The binder covers a mostly helical surface of a DUF488 family protein from Eubacteriales, where exposed leucines, a tryptophan, a histidine and a proline lie among positively charged side chains. It is a 76-residue minibinder that meets this surface with its first two helices and its N-terminal loop.

Target sequence: MKNKISGKVYTASVSRIKELAEFCAEIWLITRAGKDIAGTIRVRGLSPGPALYQDYLEKWKDADPERWWPQYQARFKEELKQPEKRAALHRLWLLLREGKNVALVCFCPDYRYCHRTIVGDLLREKGVAVEEMSPLADRKERKSGEFFIQEAFNFGL

Starting binder sequence: DEEDWDEWGEKAERALKVFRRKFGKLSRSEEEEILYAVALFYNKGKAPAENAFIKLLKKKGFSVEEIKEMLREVLQ

The predicted pose of the binder on its target:
Amino acid sequence: MKNKISGKVYTASVSRIKELAEFCAEIWLITRAGKDIAGTIRVRGLSPGPALYQDYLEKWKDADPERWWPQYQARFKEELKQPEKRAALHRLWLLLREGKNVALVCFCPDYRYCHRTIVGDLLREKGVAVEEMSPLADRKERKSGEFFIQEAFNFGL
Amino acid sequence: DEEDWDEWGEKAERALKVFRRKFGKLSRSEEEEILYAVALFYNKGKAPAENAFIKLLKKKGFSVEEIKEMLREVLQ
């Protein structure tokens, strides 16, 4: 008899760490570089690999994400097949089978163009409950004038 | 990719259990090495996974016979 996955995953920016700590057993910082953050565990296995990260820094971070995101997404999905990344997903899976909630956090301001969303989507495909903590994830995409006003205040651009 | 994540999870739990029985509490780094070896099994096949486990067990000072016994139990 297979165990039901009862733990939930939250994806979020690092700005939500204090809130996440109230109901997540672990908070995983899934970035390749940057300083360690108290209350998190850095999991480079779920961060972009060095080559992809270098291309992001040199070519893409200051460009329109609609121009580079499809390539980034395809490359990161391929990276997720590598043993290092599979091992990280595997540890996550074991925690979720124990009924533990886990947060995956990064610095990206827009979850739509962030590797955390790629990981979250993969987990959803495997039957894991995943909730993105960005305020934008609570609304219908791009259809309400009322949402437009709130989005302008929330994004800053 | 068509990996059965429930089967993978069960093999990983078995591997960790076998190592914990033999070594006691494992560090997070040690657990990562074990999980990496399990991931190699499903990514590259049995032989690369065995090689990764052998390297880990040799660092722990196990004899060839002890390594064979542990591999048999871990990779059922």

All structures and binding outcomes here come from a predictive model, and none has been measured experimentally. Each variant is compared with the parent, meaning the best design so far.

What happens with N43Y, which replaces an asparagine in the binder's second helix with tyrosine?

Result: Predicted binding is essentially unchanged, and the parent stays. Binder N43 hydrogen-bonds to the backbone of target K81 and rests against P83. The tyrosine instead packs and hydrogen-bonds with target R86, while binder D6 gains a hydrogen bond to the backbone of target N3. The gains and losses appear to cancel.

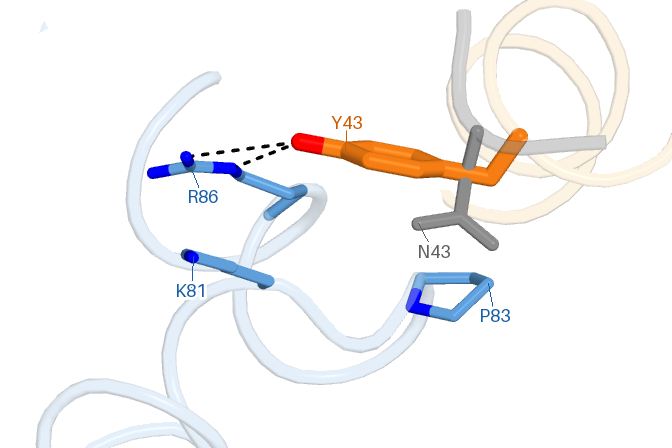
N43Y with target K81, P83 and R86, showing the old side chain in gray, the new one in orange and target residues in blue. In every panel, a dashed line is a polar contact in that particular model; the text counts only contacts that most of the models share.

How does R28E, a charge reversal in the second helix, affect the design?

Result: Computed binding goes down sharply. In the parent, binder R28 forms a salt bridge with target E26 and lies against I41 and R91, despite sharing the latter's charge. The model cannot place the variant reliably, but a glutamate would probably repel target E26 and lack arginine's reach for packing.

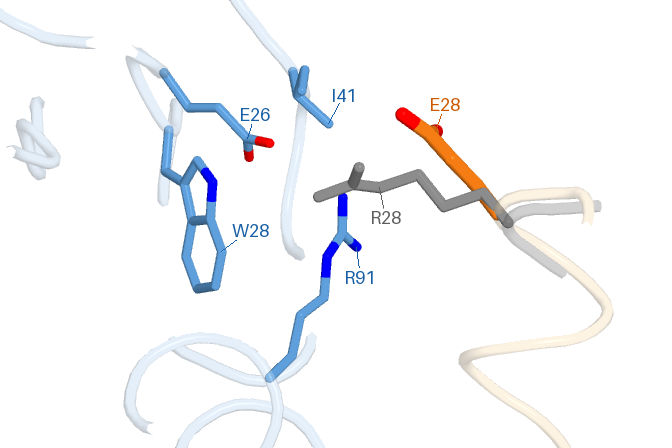
R28E with target E26, W28, I41 and R91.

What does L35S, from leucine to a small polar residue in the second helix, do?

Result: The variant is much less likely to bind, by the model. Binder L35 sits against target H90 and R91, and with serine no dependable binding arrangement emerges. Histidine rings and arginine stems both offer surface for a nonpolar side chain to cover, which serine is presumably too small and polar to do.

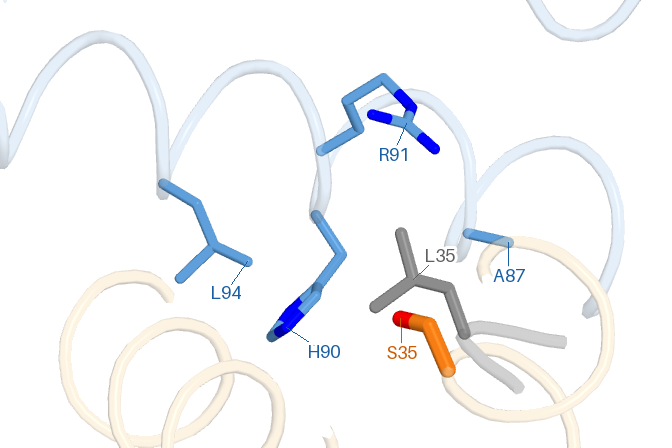
L35S laid onto the parent's pose, with target A87, H90, R91 and L94.

How does the design respond to L40P, further along the same helix?

Result: Predicted binding is far weaker. Binder L40 packs against target P83, whereas the proline variant has no trustworthy position on the target. Proline lacks the backbone NH needed for helical hydrogen bonding, so it may distort the helix as well as remove the leucine's contact.

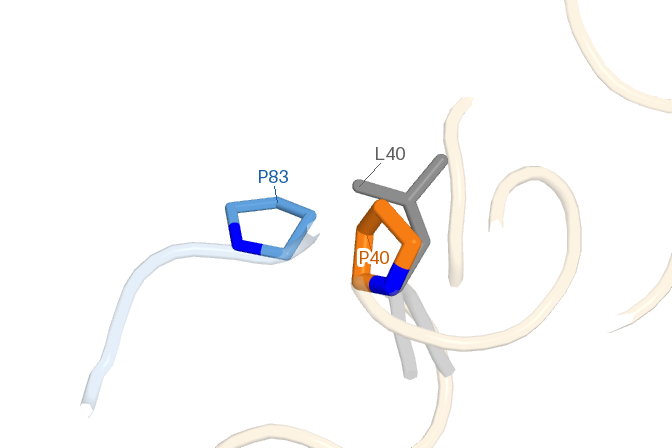
L40P beside target P83.

What follows from E10D, which shortens an acidic side chain in the first helix?

Result: Computed binding stays about level, and the mutation is not kept. Binder E10 only grazes target R97, while the aspartate forms a salt bridge with it, and binder D6 adds a backbone hydrogen bond with the same arginine. These additions bring no clear benefit, perhaps because polar contacts must compete with water.

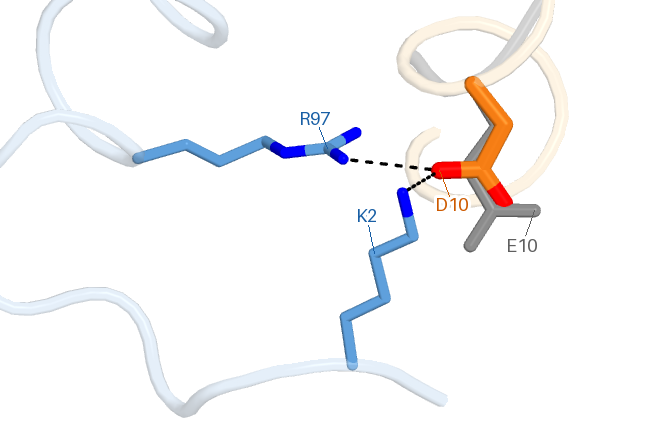
E10D with target K2 and R97.

What is the effect of E31V, an acidic-to-nonpolar exchange in the second helix?

Result: Predicted binding is greatly reduced. Binder E31 makes a salt bridge with target R91, which valine cannot do, and the model is unsure where the variant sits. The glutamate may also ease the repulsion between target R91 and nearby binder R28.

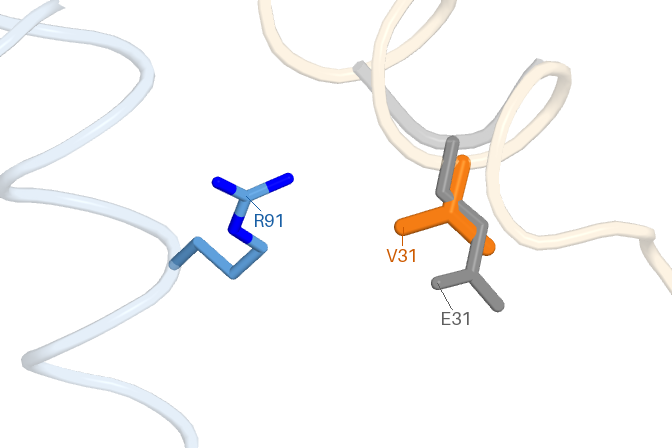
E31V beside target R91.

And E13L, an acidic-to-nonpolar exchange in the first helix?

Result: Predicted binding is improved, and this variant becomes the parent. Binder E13 touches target L94 and forms a salt bridge with R97. Leucine keeps only the L94 contact, but binder E10 takes over the bridge to R97 and packs against target W93, to which binder D6 now hydrogen-bonds. Packing is lost between binder W5 and target L122, and between binder R28 and target R91. A likely reading is that leucine is the better partner for a nonpolar spot, while a neighbour satisfies the charge.

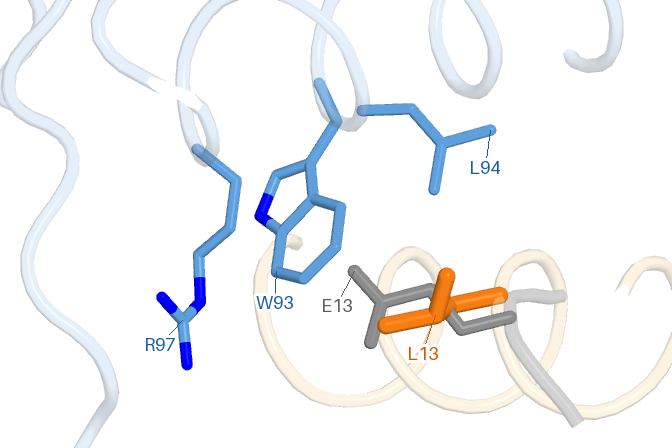
E13L with target W93, L94 and R97.

What does N43Y do now that the parent carries E13L?

Result: Computed binding goes down. Here binder N43 only brushes target K81, Q82, P83 and R86, and the tyrosine settles against R86 and H90. Binder W5 and R28 recover their lost packing, but binder W8, E10 and A12 lose theirs with target R86, W93 and H90, respectively. The ring may be competing with the first helix for the same surface.

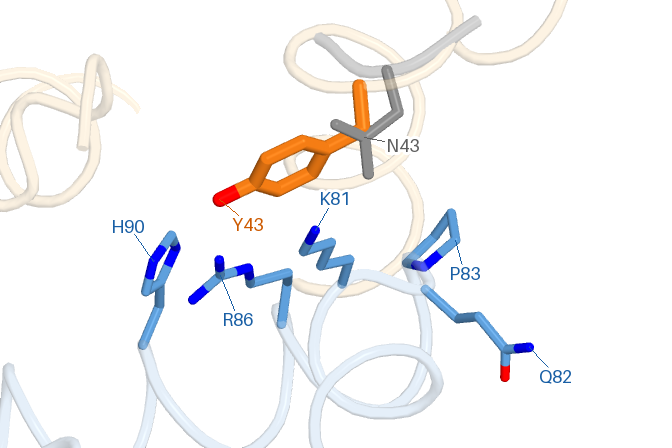
N43Y with target K81, Q82, P83, R86 and H90.

How does A12I, which enlarges a nonpolar side chain in the first helix, fare?

Result: By the model, this variant is less likely to bind. Binder A12 touches target H90, and isoleucine reaches L94 as well. Binder W8, L13 and L16 also gain packing, but binder W5 comes away from target L89, and binder D6 and E10 lose their contacts with target W93. The extra bulk seems to shift how the helix sits, at a net cost.

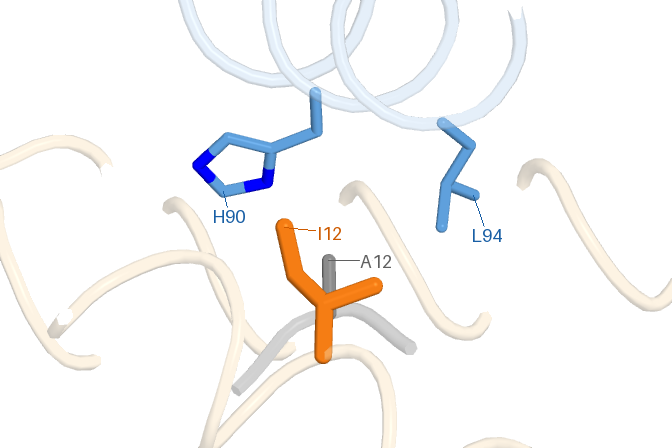
A12I with target H90 and L94.

What about L35I, which swaps a second-helix leucine for its isomer?

Result: Predicted binding is much weaker. In this parent, binder L35 lies against target R91 and L94, and isoleucine adds A87 and H90. Binder E3 and W5 gain contacts too, while binder D6 and E10 let go of target W93 and binder E31 stops packing against R91. This exchange does not readily explain so large a drop. Since serine also fares badly, leucine's particular shape or its strong preference for helices may matter.

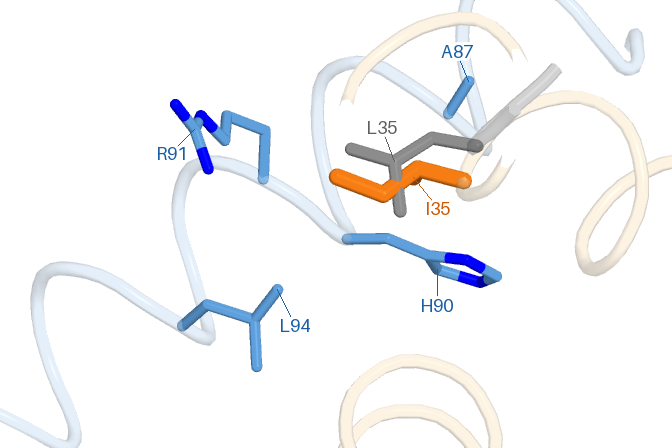
L35I with target A87, H90, R91 and L94.

What happens when E32H puts a histidine in the second helix?

Result: Computed binding falls steeply. Binder E32 makes only glancing contact with target R91, yet the model finds no convincing placement for the variant. Direct contacts do not account for this, although the glutamate's negative charge may help at a distance on such a basic surface.

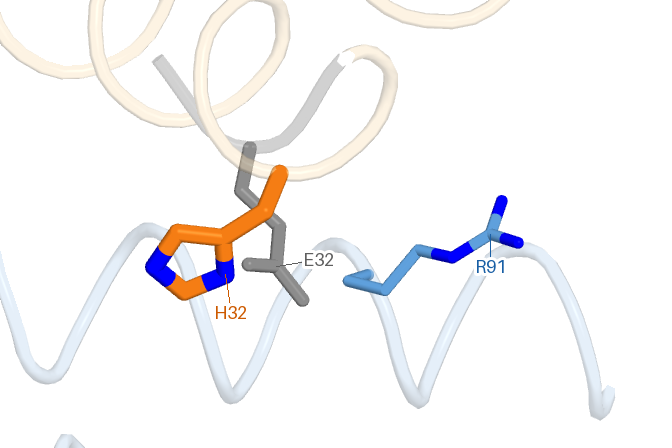
E32H beside target R91.

How does E31D, which keeps the charge on a shorter side chain, compare with the parent?

Result: The model makes it far less likely to bind. Binder E31 both packs against target R91 and forms a salt bridge with it, and aspartate retains only the bridge. That is a small visible change for so large an effect. Taken with E31V, it suggests that the position needs glutamate's reach as well as its charge.

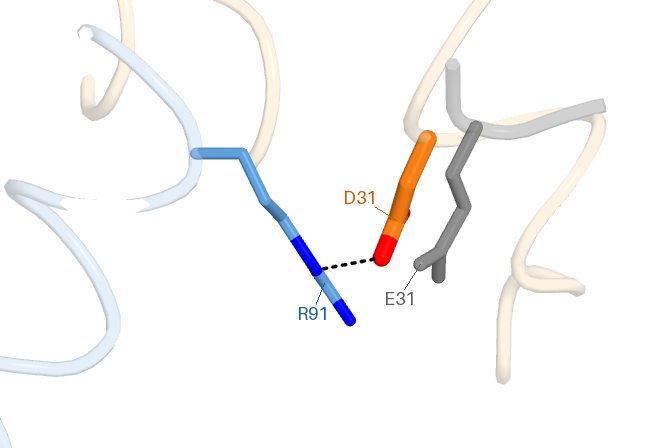
E31D beside target R91.

What comes of L13V, a smaller nonpolar residue in the first helix?

Result: There is a large reduction in predicted binding. Binder L13 rests on target L94, whereas valine scarcely reaches W93, L94 or R97. Binder E10 loses its contacts with target W93 and R97, and binder L35 leaves target L94. New contacts from binder E3 to target R86 and from binder V38 to target H90 do not compensate. Being nonpolar is apparently not enough here without the length to span the gap.

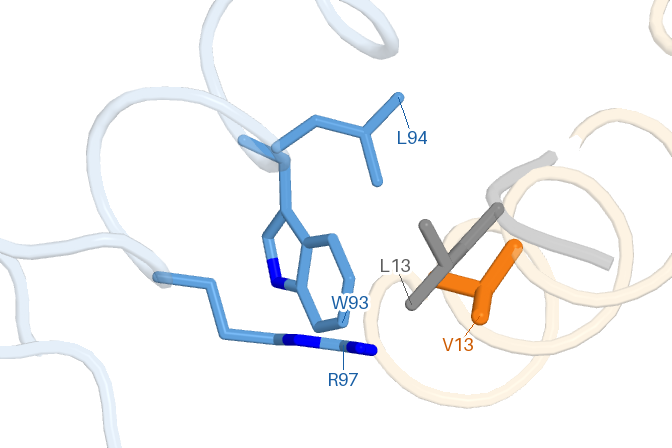
L13V with target W93, L94 and R97.

How does L35Q, which brings an amide into the second helix, turn out?

Result: Predicted binding is far weaker. The parent's L35 covers target R91 and L94, and the glutamine variant cannot be positioned with any certainty. Glutamine is long enough and suits helices, so its polarity is the probable problem. Together, the three substitutions here point to a need for both leucine's shape and its nonpolar character.

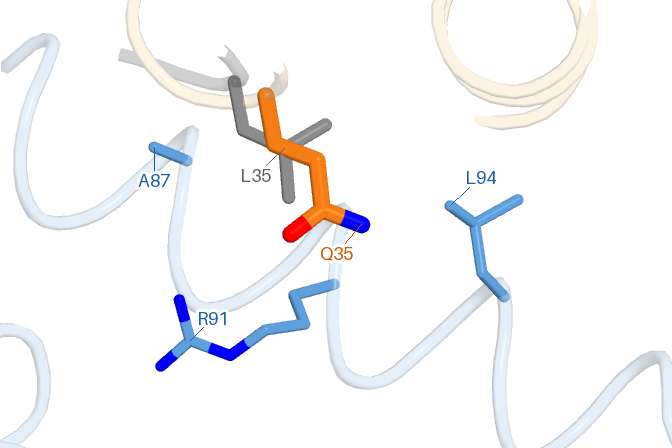
L35Q with target A87, R91 and L94.

What does W8V, from a large aromatic to a small branched residue in the first helix, do?

Result: Computed binding goes up substantially, and the variant, carrying W8V/E13L, becomes the parent. Binder W8 lies against target R86 and H90, and valine keeps only H90. Binder D1, in the N-terminal loop, now forms a salt bridge with target R86 and packs against L122 and K126. Binder E10, A12 and E31 give up packing with target W93, H90 and R91, respectively. Removing the bulky ring plausibly makes room for the loop, which more than repays those losses.

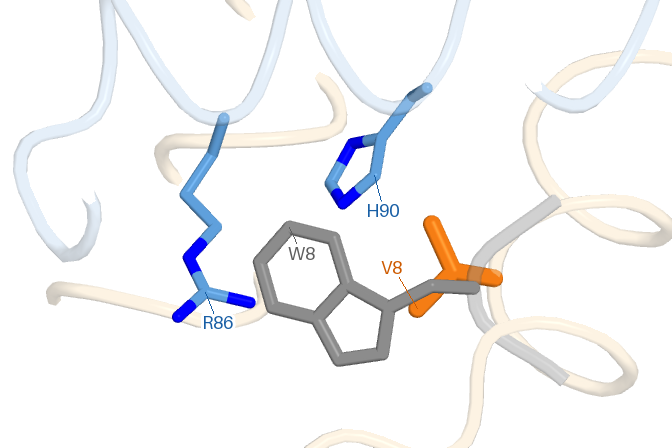
W8V with target R86 and H90.

How does N43Y behave in the W8V/E13L parent?

Result: Predicted binding is about the same, so asparagine stays. Binder N43 hydrogen-bonds to the backbone of target K81 and touches P83. Tyrosine trades the hydrogen bond for packing along target K81, Q82 and P83, apparently an even exchange. Its ring finds different contacts in each of the three parents and improves none of them.

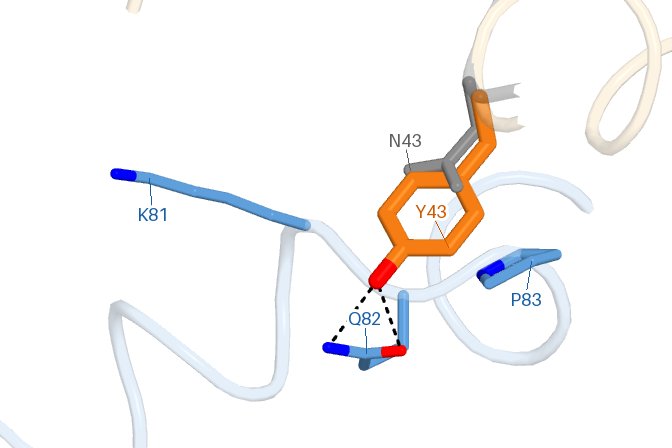
N43Y with target K81, Q82 and P83.

The best design overall is W8V/E13L. Its predicted binding is much stronger than that of the starting design, and the model is confident of its interface.

Final binder sequence: DEEDWDEVGEKALRALKVFRRKFGKLSRSEEEEILYAVALFYNKGKAPAENAFIKLLKKKGFSVEEIKEMLREVLQ

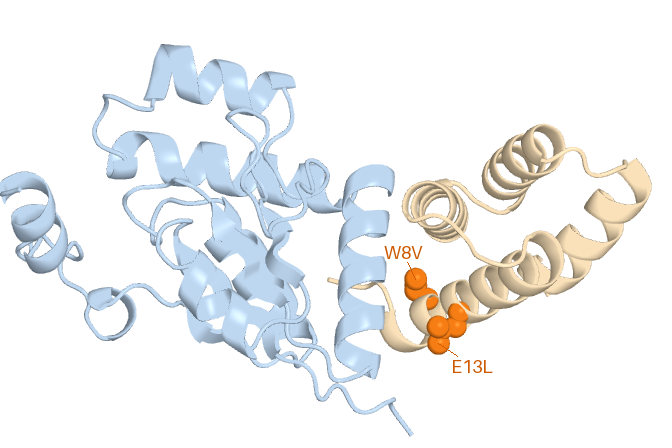
The whole final complex, with the target in pale blue, the binder in pale orange and the side chains changed by W8V/E13L as orange spheres.

On this target, the predictions favor a binder whose second helix fits closely around target R91. That means an arginine at binder position 28 to pair with target E26, a full-length glutamate at 31 to bridge to R91, another glutamate at 32, and leucine specifically at 35. Further along, binder Y36, A39, L40 and N43 cover target P83 and its neighbours.

In the first helix, they favor leucine at binder position 13 against target L94, an acidic residue at 10 for target R97, and small side chains at 8 and 12 near target H90. Binder W5, which no variant tests, lies in the largely nonpolar patch around target L89, W93, L122 and L123, and the binder's acidic N-terminal loop engages target R86 and K126.

The predictions argue against disturbing the charges around target R91, placing proline in the second helix, or using the beta-branched replacements tried at binder positions 12, 13 and 35. Added bulk deserves caution too, since a side chain that touches more of the target can cost its neighbours their contacts.